Target, a putative NAD(P)H nitroreductase from an Acidimicrobiia bacterium: MTELPSADSVGDLIRQRRTNLRMDPDGAIDEALIASLCEAAVWAPNHKLTEPWRFAVIRGSARRRLGEAAARGLMDRGVTDPARLEKTRHKYERAPVILVVGCAANEDPARRLEDRDAVAAGIQNLLLTATAAGLASYWGTGIAADLAEVNELCGFEPDTAIVGIIYIGVPTGEAPVPGRSAPVVNWVDS

Starting design, a 64-residue minibinder: GAKEVTKKMLDFQQAVLEEFDEIKRDMIELGVDKEIVGFNEDEKEDFMYDFSKFIDKFEKEERK

This is the structural model for those sequences.
């Protein structure tokens, strides 16, 4: 016998997932739960089964190392404002867990596009799983996603494309709910 | 009540993010260099975070 959640239940989960940075930076998250988020991501459809996803879990003092790498990236690009640099050094300490998700390089341009689609679908899977577990999440990018030093920190191959730098934590409050227009659907019966 | 004020603050936060995106799009359509336009992803995150801390502080005060 197959037991599946109802379509209504899945729809409710999808509608409840929100971008939310309101989280406890000290709230512990079980390692098994973090691992299950990564596992959810690999069930995304993946043309040619290339398995392009790469995961790094950044916790504890490593979050400061990530911020320091981002600040160095800003300095390399000419930023000198001490306040901006200091804010950047601390930004990944806004959450207890930073999940960096990358996409492996491919020499074939068509596969690069399809692989990125697969990784993005995987990120959506992990965000839904985090929501179902009662966690807040924020799919960030920013300068850190462009830095070779960040690939190195994550243990990724040098030409890995970082698709997301995802904040995950126990929520401390609600997030805003943006509106959604009804979808326009073209029905083609003949 | 306090819940109504929180909702107003959350609605304002969202409106600011949406309005800045709209302004940025208009500037690009007018030919402003993308590098000059500003309000990049890091700046959006910083606004979201800072304003959320403002909301958190209000809610904490109301529970006292």
């Amino acid at each position: 016998m197959t037991e599946l959640p109802s379509a209504d239940s899945v729809g409710d989960l999808i509608r409840q997932r929100r971008t939310n940075l309101r989280m406890d930076p000290d709230g512990a998250i079980d390692e098994a739960l973090i691992a299950s988020l990564c596992e959810a991501a690999v069930w995304a459809p993946n043309h040619k089964l290339t398995e392009p996803w790469r995961f790094a879990v950044i916790r504890g003092s490593a979050r400061r190392r990530l911020g320091e790498a981002a600040a160095r990236g800003l300095m390399d690009r000419g930023v000198t404002d001490p306040a901006r640099l200091e804010k950047t050094r601390h930004k990944y300490e806004r959450a207890p867990v930073i999940l960096v998700v990358g996409c492996a390089a491919n020499e074939d341009p068509a596969r690069r596009l399809e692989d990125r689609d697969a990784v993005a679908a995987g990120i959506q899977n992990l965000l839904l799983t985090a929501t179902a577990a009662g966690l807040a999440s924020y799919w960030g990018t920013g300068i850190a996603a462009d830095l070779a030093e960040v690939n190195e920190l994550c243990g990724f191959e040098p030409d890995t494309a970082i698709v997301g730098i995802i904040y995950i934590g126990v929520p401390t409050g609600e997030a805003p709910v943006p509106g959604r227009s009804a979808p326009v659907v073209n029905w083609v019966d003949s | 009540g306090a819940k109504e004020v929180t909702k107003k603050m959350l609605d304002f936060q969202q409106a600011v993010l949406e309005e800045f995106d709209e302004i940025k799009r208009d500037m690009i359509e007018l030919g402003v260099d993308k590098e000059i336009v500003g309000f990049n992803e890091d700046e959006k995150e910083d606004f979201m975070y800072d304003f959320s801390k403002f909301i958190d502080k209000f809610e904490k005060e109301e529970r006292k």

The site combines basic side chains with uncharged surfaces. Helix 2 of the binder presents acidic residues to target K87, K91 and R94, which lie in helices, and to R22 in a loop. It also rests against the target's strand residues Y138 and Y167, while helix 1 meets the target loop spanning E174 to P178. All structures and binding effects are computed rather than measured, and may be mistaken. Each design is compared with its parent, the best design so far.

## Design 1: D42P and E59R

In helix 2, binder D42 pairs with target K91 and contacts G142 and I143, while binder E59 pairs with target R22. All told, the variant is predicted to bind far more weakly. No reliable pose emerges. Proline may disrupt the helix and arginine may repel R22, but their effects cannot be separated.

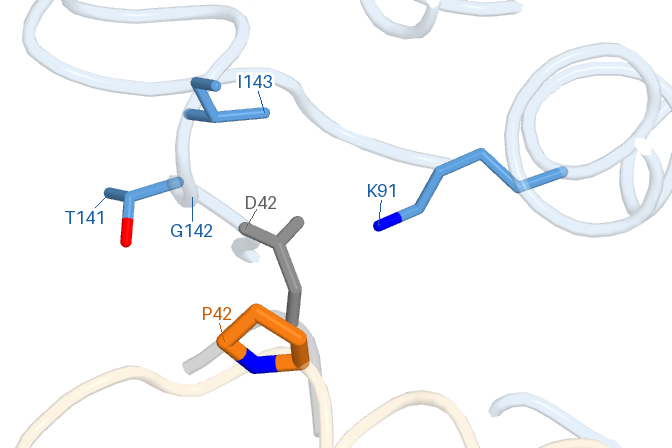
D42P overlaid on the parent's pose near target K91, G142 and I143, with the old side chain gray, the new one orange and target residues blue. These views use one predicted model apiece and draw its polar contacts as dashes; some don't hold up in repeat predictions, and the text doesn't count them.

## Design 2: E45M

Binder E45, in helix 2, forms salt bridges with target K91 and R94, touches Y138 and hydrogen-bonds to Y167. The predicted effect of E45M is reduced target engagement. Methionine lies against target L21, R94, Y138 and Y167, but this packing apparently cannot replace the carboxylate's polar bonds.

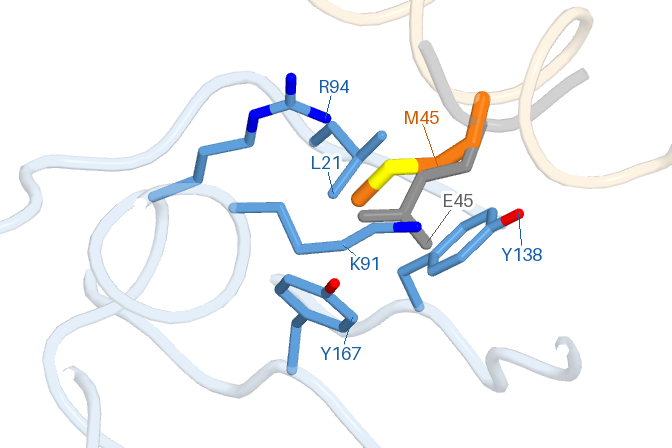
E45M among target L21, K91, R94, Y138 and Y167.

## Design 3: E35M

Binder E35, early in helix 2, has no persistent target contact. Predicted affinity with E35M is severely compromised. The variant cannot be placed with confidence, and the parent's contacts do not explain the loss.

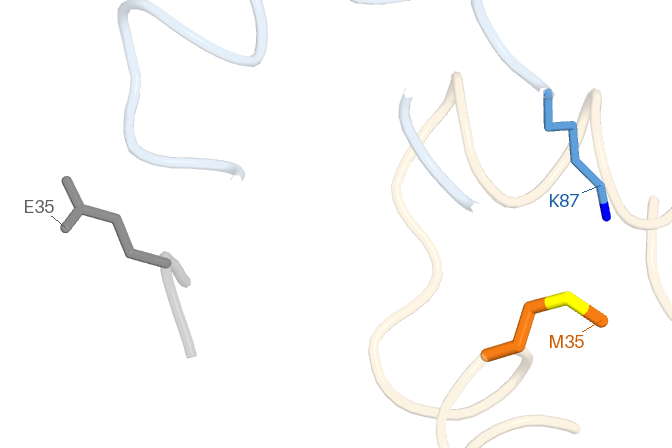
E35M overlaid on the parent's pose, with target K87.

## Design 4: D42N and D56G

Binder D42 and D56, both in helix 2, form salt bridges with target K91 and R22, respectively. The substitutions leave an about equally good binder, as modelled. N42 keeps a hydrogen bond to the target I143 backbone, G56 only grazes R22, and binder E35 now meets I143. Both bridges may be dispensable or their loss offset, and the parent is retained.

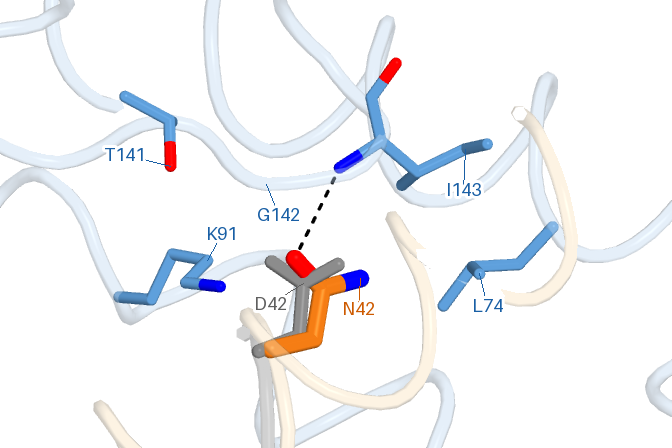
D42N beside target K91, T141, G142 and I143.

## Design 5: E45F and D46S

Binder E45 bridges target K91 and R94, and its neighbour D46 touches target K87 and pairs with R94. The computed outcome is a large loss. The binding mode is uncertain. Removing adjacent acids from this basic patch is a plausible cause, as is the bulk of phenylalanine.

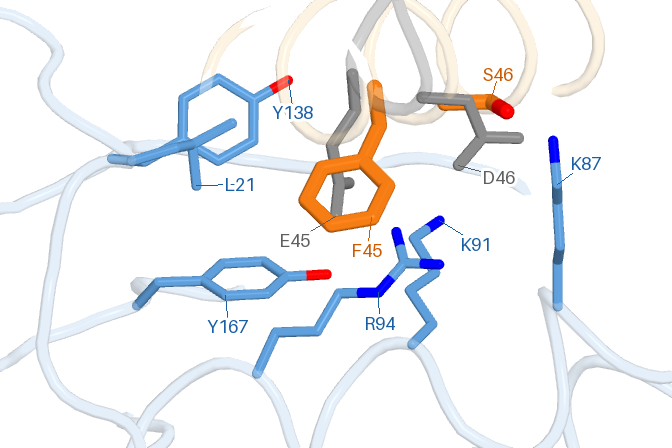
E45F and D46S with target K87, K91, R94, Y138 and Y167.

## Design 6: E59G

Binder E59, late in helix 2, pairs with target R22. Overall, the E59G variant is expected to bind more weakly. It has no dependable pose, but glycine cannot form the salt bridge and may also loosen the helix.

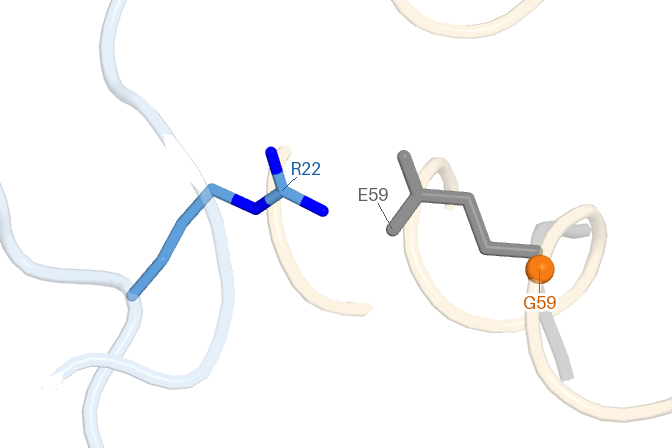
E59G beside target R22.

## Design 7: L17Y

Binder L17, in helix 1, makes no consistent contact with the target. The modelled effect of L17Y is improved engagement. Tyrosine reaches target T19 and Y138, and this added packing probably outweighs the loss of binder D42's contact with G142 and binder E45's bridge to R94. L17Y is carried forward.

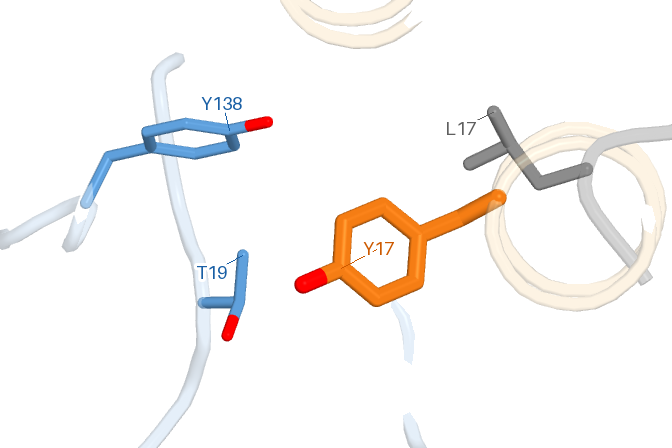
L17Y with target T19 and Y138.

## Design 8: L10E

Binder L10, in helix 1, rests on target A175 and P176. Computed affinity with L10E falls sharply. Glutamate still touches P176 and pairs with target R22, but binder E35 and F39 lose their contacts with target R77 and I143. The alanine and proline surface seems to suit a nonpolar partner, even when a salt bridge is available nearby.

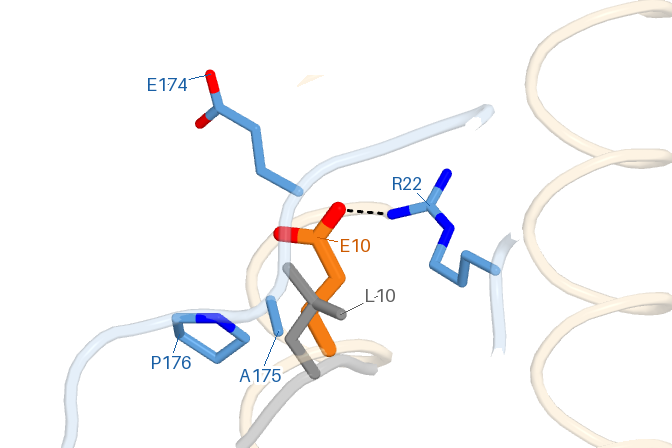
L10E with target R22, E174, A175 and P176.

## Design 9: E35M with Y17 present

In the current parent, binder E35 forms a salt bridge with target R77. E35M is predicted to leave a much weaker binder. Methionine finds no lasting partner, binder F39 leaves target L74 and I143, and binder E43 loses its bridge to target R84. The loss in both backgrounds suggests that negative charge here helps even without a fixed partner.

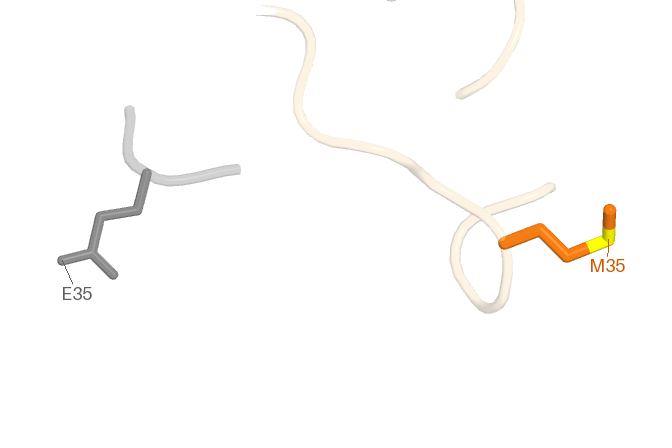
E35M with the parent overlaid on the new pose and no target residue near enough to draw.

## Design 10: K44Y and E59D

In helix 2, binder K44 brushes target Y138, and binder E59 pairs with target R22. Relative to the parent, the predicted outcome is a heavy loss. No trustworthy pose is found. Aspartate may be too short to reach R22, or tyrosine may crowd the surface near Y138.

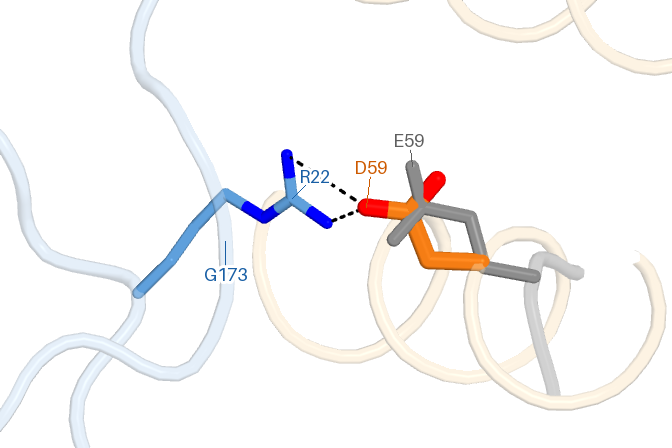
E59D with target R22 and G173.

## Design 11: I55Q and E59P

Binder I55, in helix 2, lies against target R22, the salt-bridge partner of binder E59. Taken together, the substitutions are predicted to weaken binding greatly. The variant's placement is unresolved. Proline removes the charge and probably distorts the helix, while glutamine may support the arginine side chain less well.

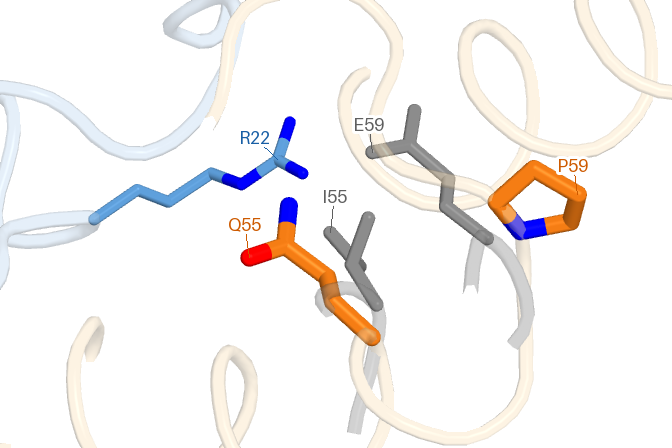
I55Q and E59P overlaid on the parent's pose beside target R22.

## Design 12: D46W

Binder D46 contacts target K87 and pairs with R94. The computed effect of D46W is greatly reduced engagement. No convincing pose is available, but a bulky neutral ring is probably a poor replacement for a small acid among these basic residues.

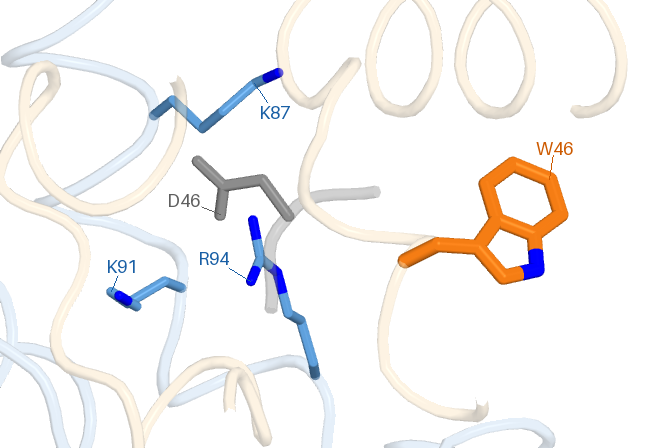
D46W overlaid on the parent's pose near target K87, K91 and R94.

## Design 13: E45Q and Y49F

Binder E45 pairs with target K91 and contacts Y138 and Y167, while binder Y49, a turn along the helix, leans on target R94. Expected affinity is badly compromised. Q45 keeps the hydrogen bond to Y167 but loses the salt bridge, F49 lies against target L21, M23, R94 and Y167, and binder D42 leaves I143. Lost charge is a likely contributor, consistent with E45M, although Y49F is not tested alone.

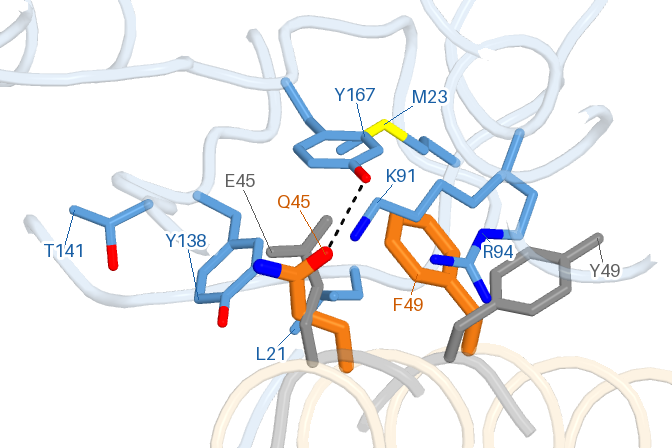
E45Q and Y49F among target L21, M23, K91, R94, Y138 and Y167.

## Design 14: G38D and M48F

In helix 2, binder G38 scarcely reaches target G142 and I143, and binder M48 touches target Y138. The pair yields a stronger predicted binder. D38 settles against G142 and I143, though near the like charge of target D146, and F48 spans target T19, N20, L21, Y138 and P176. Binder E45 also regains its bridge to R94. Fuller packing at either position could explain the gain, and both substitutions are carried forward.

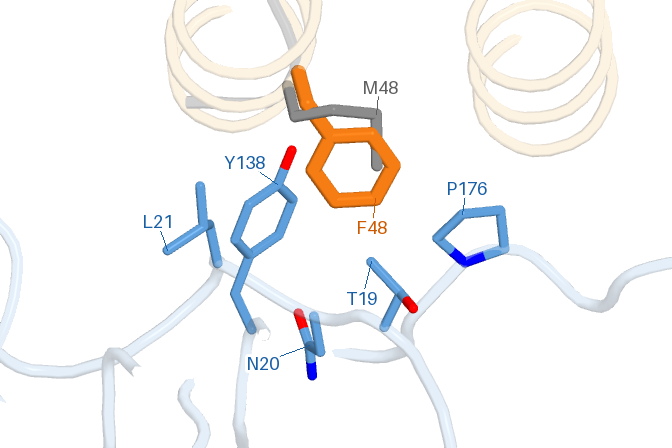
M48F among target T19, N20, L21, Y138 and P176.

## Design 15: Q14L and N40V

Binder Q14, in helix 1, lies along target P176, V177 and P178, whereas binder N40, in helix 2, has no regular target partner. The modelled outcome is a gain over the parent. L14 contacts both prolines, and V40 remains off the interface. Hydrogen bonds appear from binder Y17 to target Y138 and from binder D56 to target T172. Leucine plausibly suits the nonpolar proline rings, but an indirect contribution from V40 cannot be excluded. Both substitutions are kept.

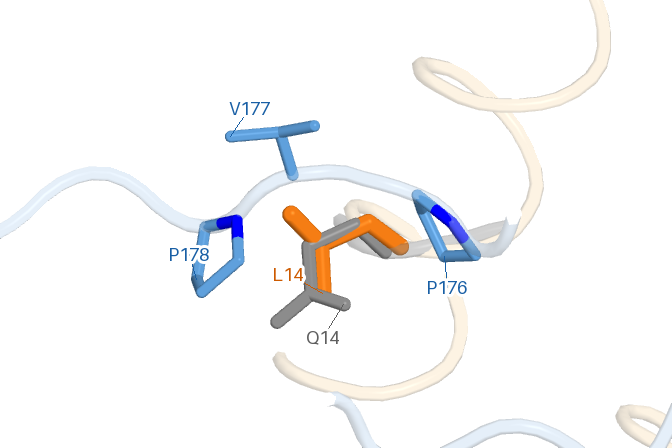
Q14L along target P176, V177 and P178.

## Design 16: L14Q and Y17L

These reversions replace binder L14, which contacts target P176 and P178, and binder Y17, which touches and hydrogen-bonds to target Y138. All told, the variant is computed to bind more weakly. Q14 again lies along the loop, but L17 only skims P176, and binder L10 and F48 lose target A175 and N20, respectively. Design 7 suggests that removing the tyrosine accounts for at least part of the loss.

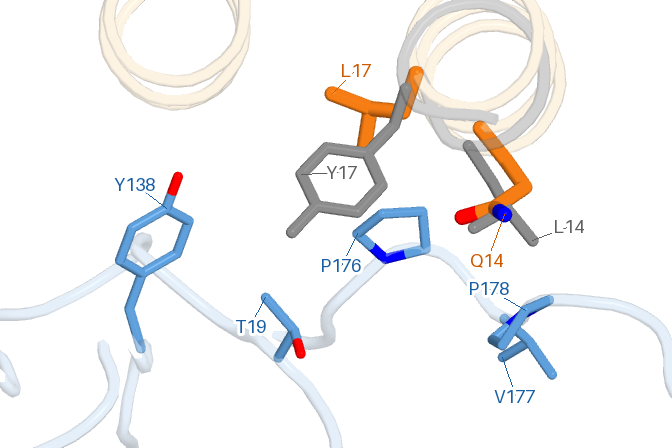
L14Q and Y17L with target T19, Y138 and P176 to P178.

## Design 17: V32A and E62M

Neither binder V32, in a loop, nor binder E62, late in helix 2, holds a contact with the target. Predicted engagement is comparable to the parent's. The new residues also stay clear of the interface, which probably explains the tolerance. The parent is retained.

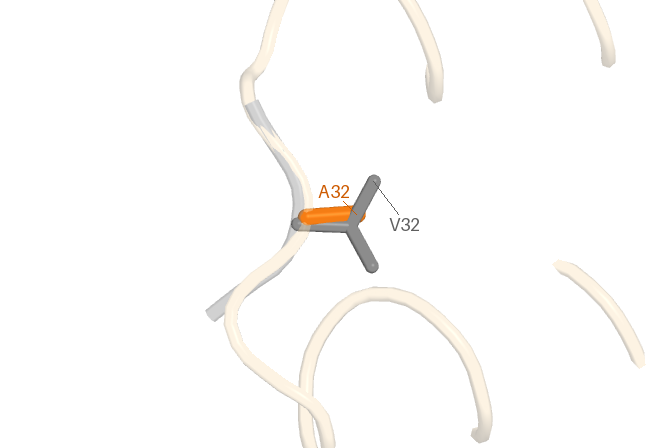
V32A, with no target residue near enough to draw.

## Design 18: F48K

Binder F48 sits against target T19, N20, L21, Y138 and P176. Modelled affinity with F48K is diminished. Lysine keeps T19, L21 and Y138 and hydrogen-bonds to the T19 backbone, but gives up N20 and P176, and binder Q13 also loses P176. A broad ring apparently fills this uncharged surface better than a flexible, charged chain.

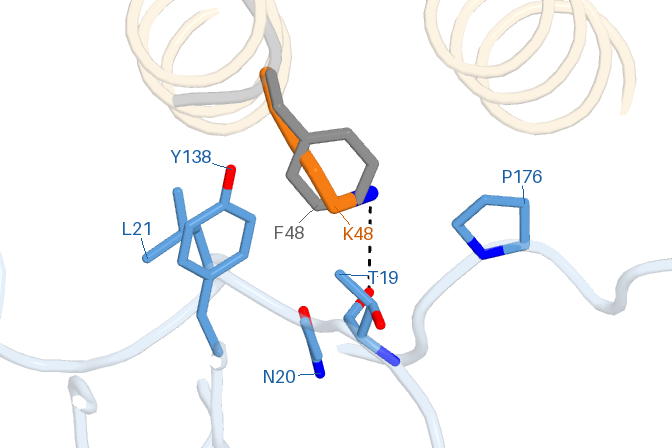
F48K among target T19, N20, L21, Y138 and P176.

## The final design and the target's preferences

The best overall is design 15, which carries Q14L, L17Y, G38D, N40V and M48F. It has a confidently modelled interface and is predicted to bind far better than the starting design.

Final sequence: GAKEVTKKMLDFQLAVYEEFDEIKRDMIELGVDKEIVDFVEDEKEDFFYDFSKFIDKFEKEERK

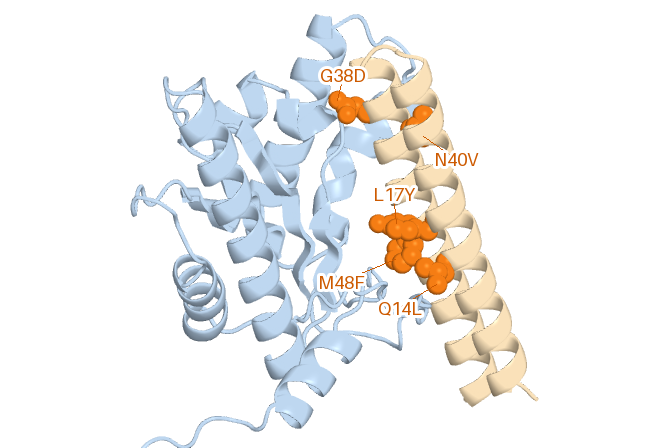
The final complex, with the target pale blue, the binder pale orange and side chains that differ from the start shown as orange spheres.

The predictions favor an acidic face on binder helix 2. E45 and D46 serve the target's K87, K91 and R94, and E59 pairs with target R22, with binder I55 alongside. Glutamate is also preferred to methionine at binder position 35, although it has no steady contact in the final complex. Binder D42 and D56 form salt bridges too, but their joint replacement by asparagine and glycine is tolerated in the starting design.

On the uncharged surfaces, the predictions favor aromatic and aliphatic binder residues: tyrosine at 17 against target Y138, phenylalanine at 48 among target L21, Y138 and P176, and leucine at 10 and probably 14 along the proline-rich loop. The separate value of binder D38 and V40 is unknown.

The predictions argue against removing the acids at binder positions 35, 45, 46 and 59, and against introducing charge at 10 or 48, even where it adds a polar bond. Proline in helix 2 also appears unfavorable, although it is only tried alongside other substitutions.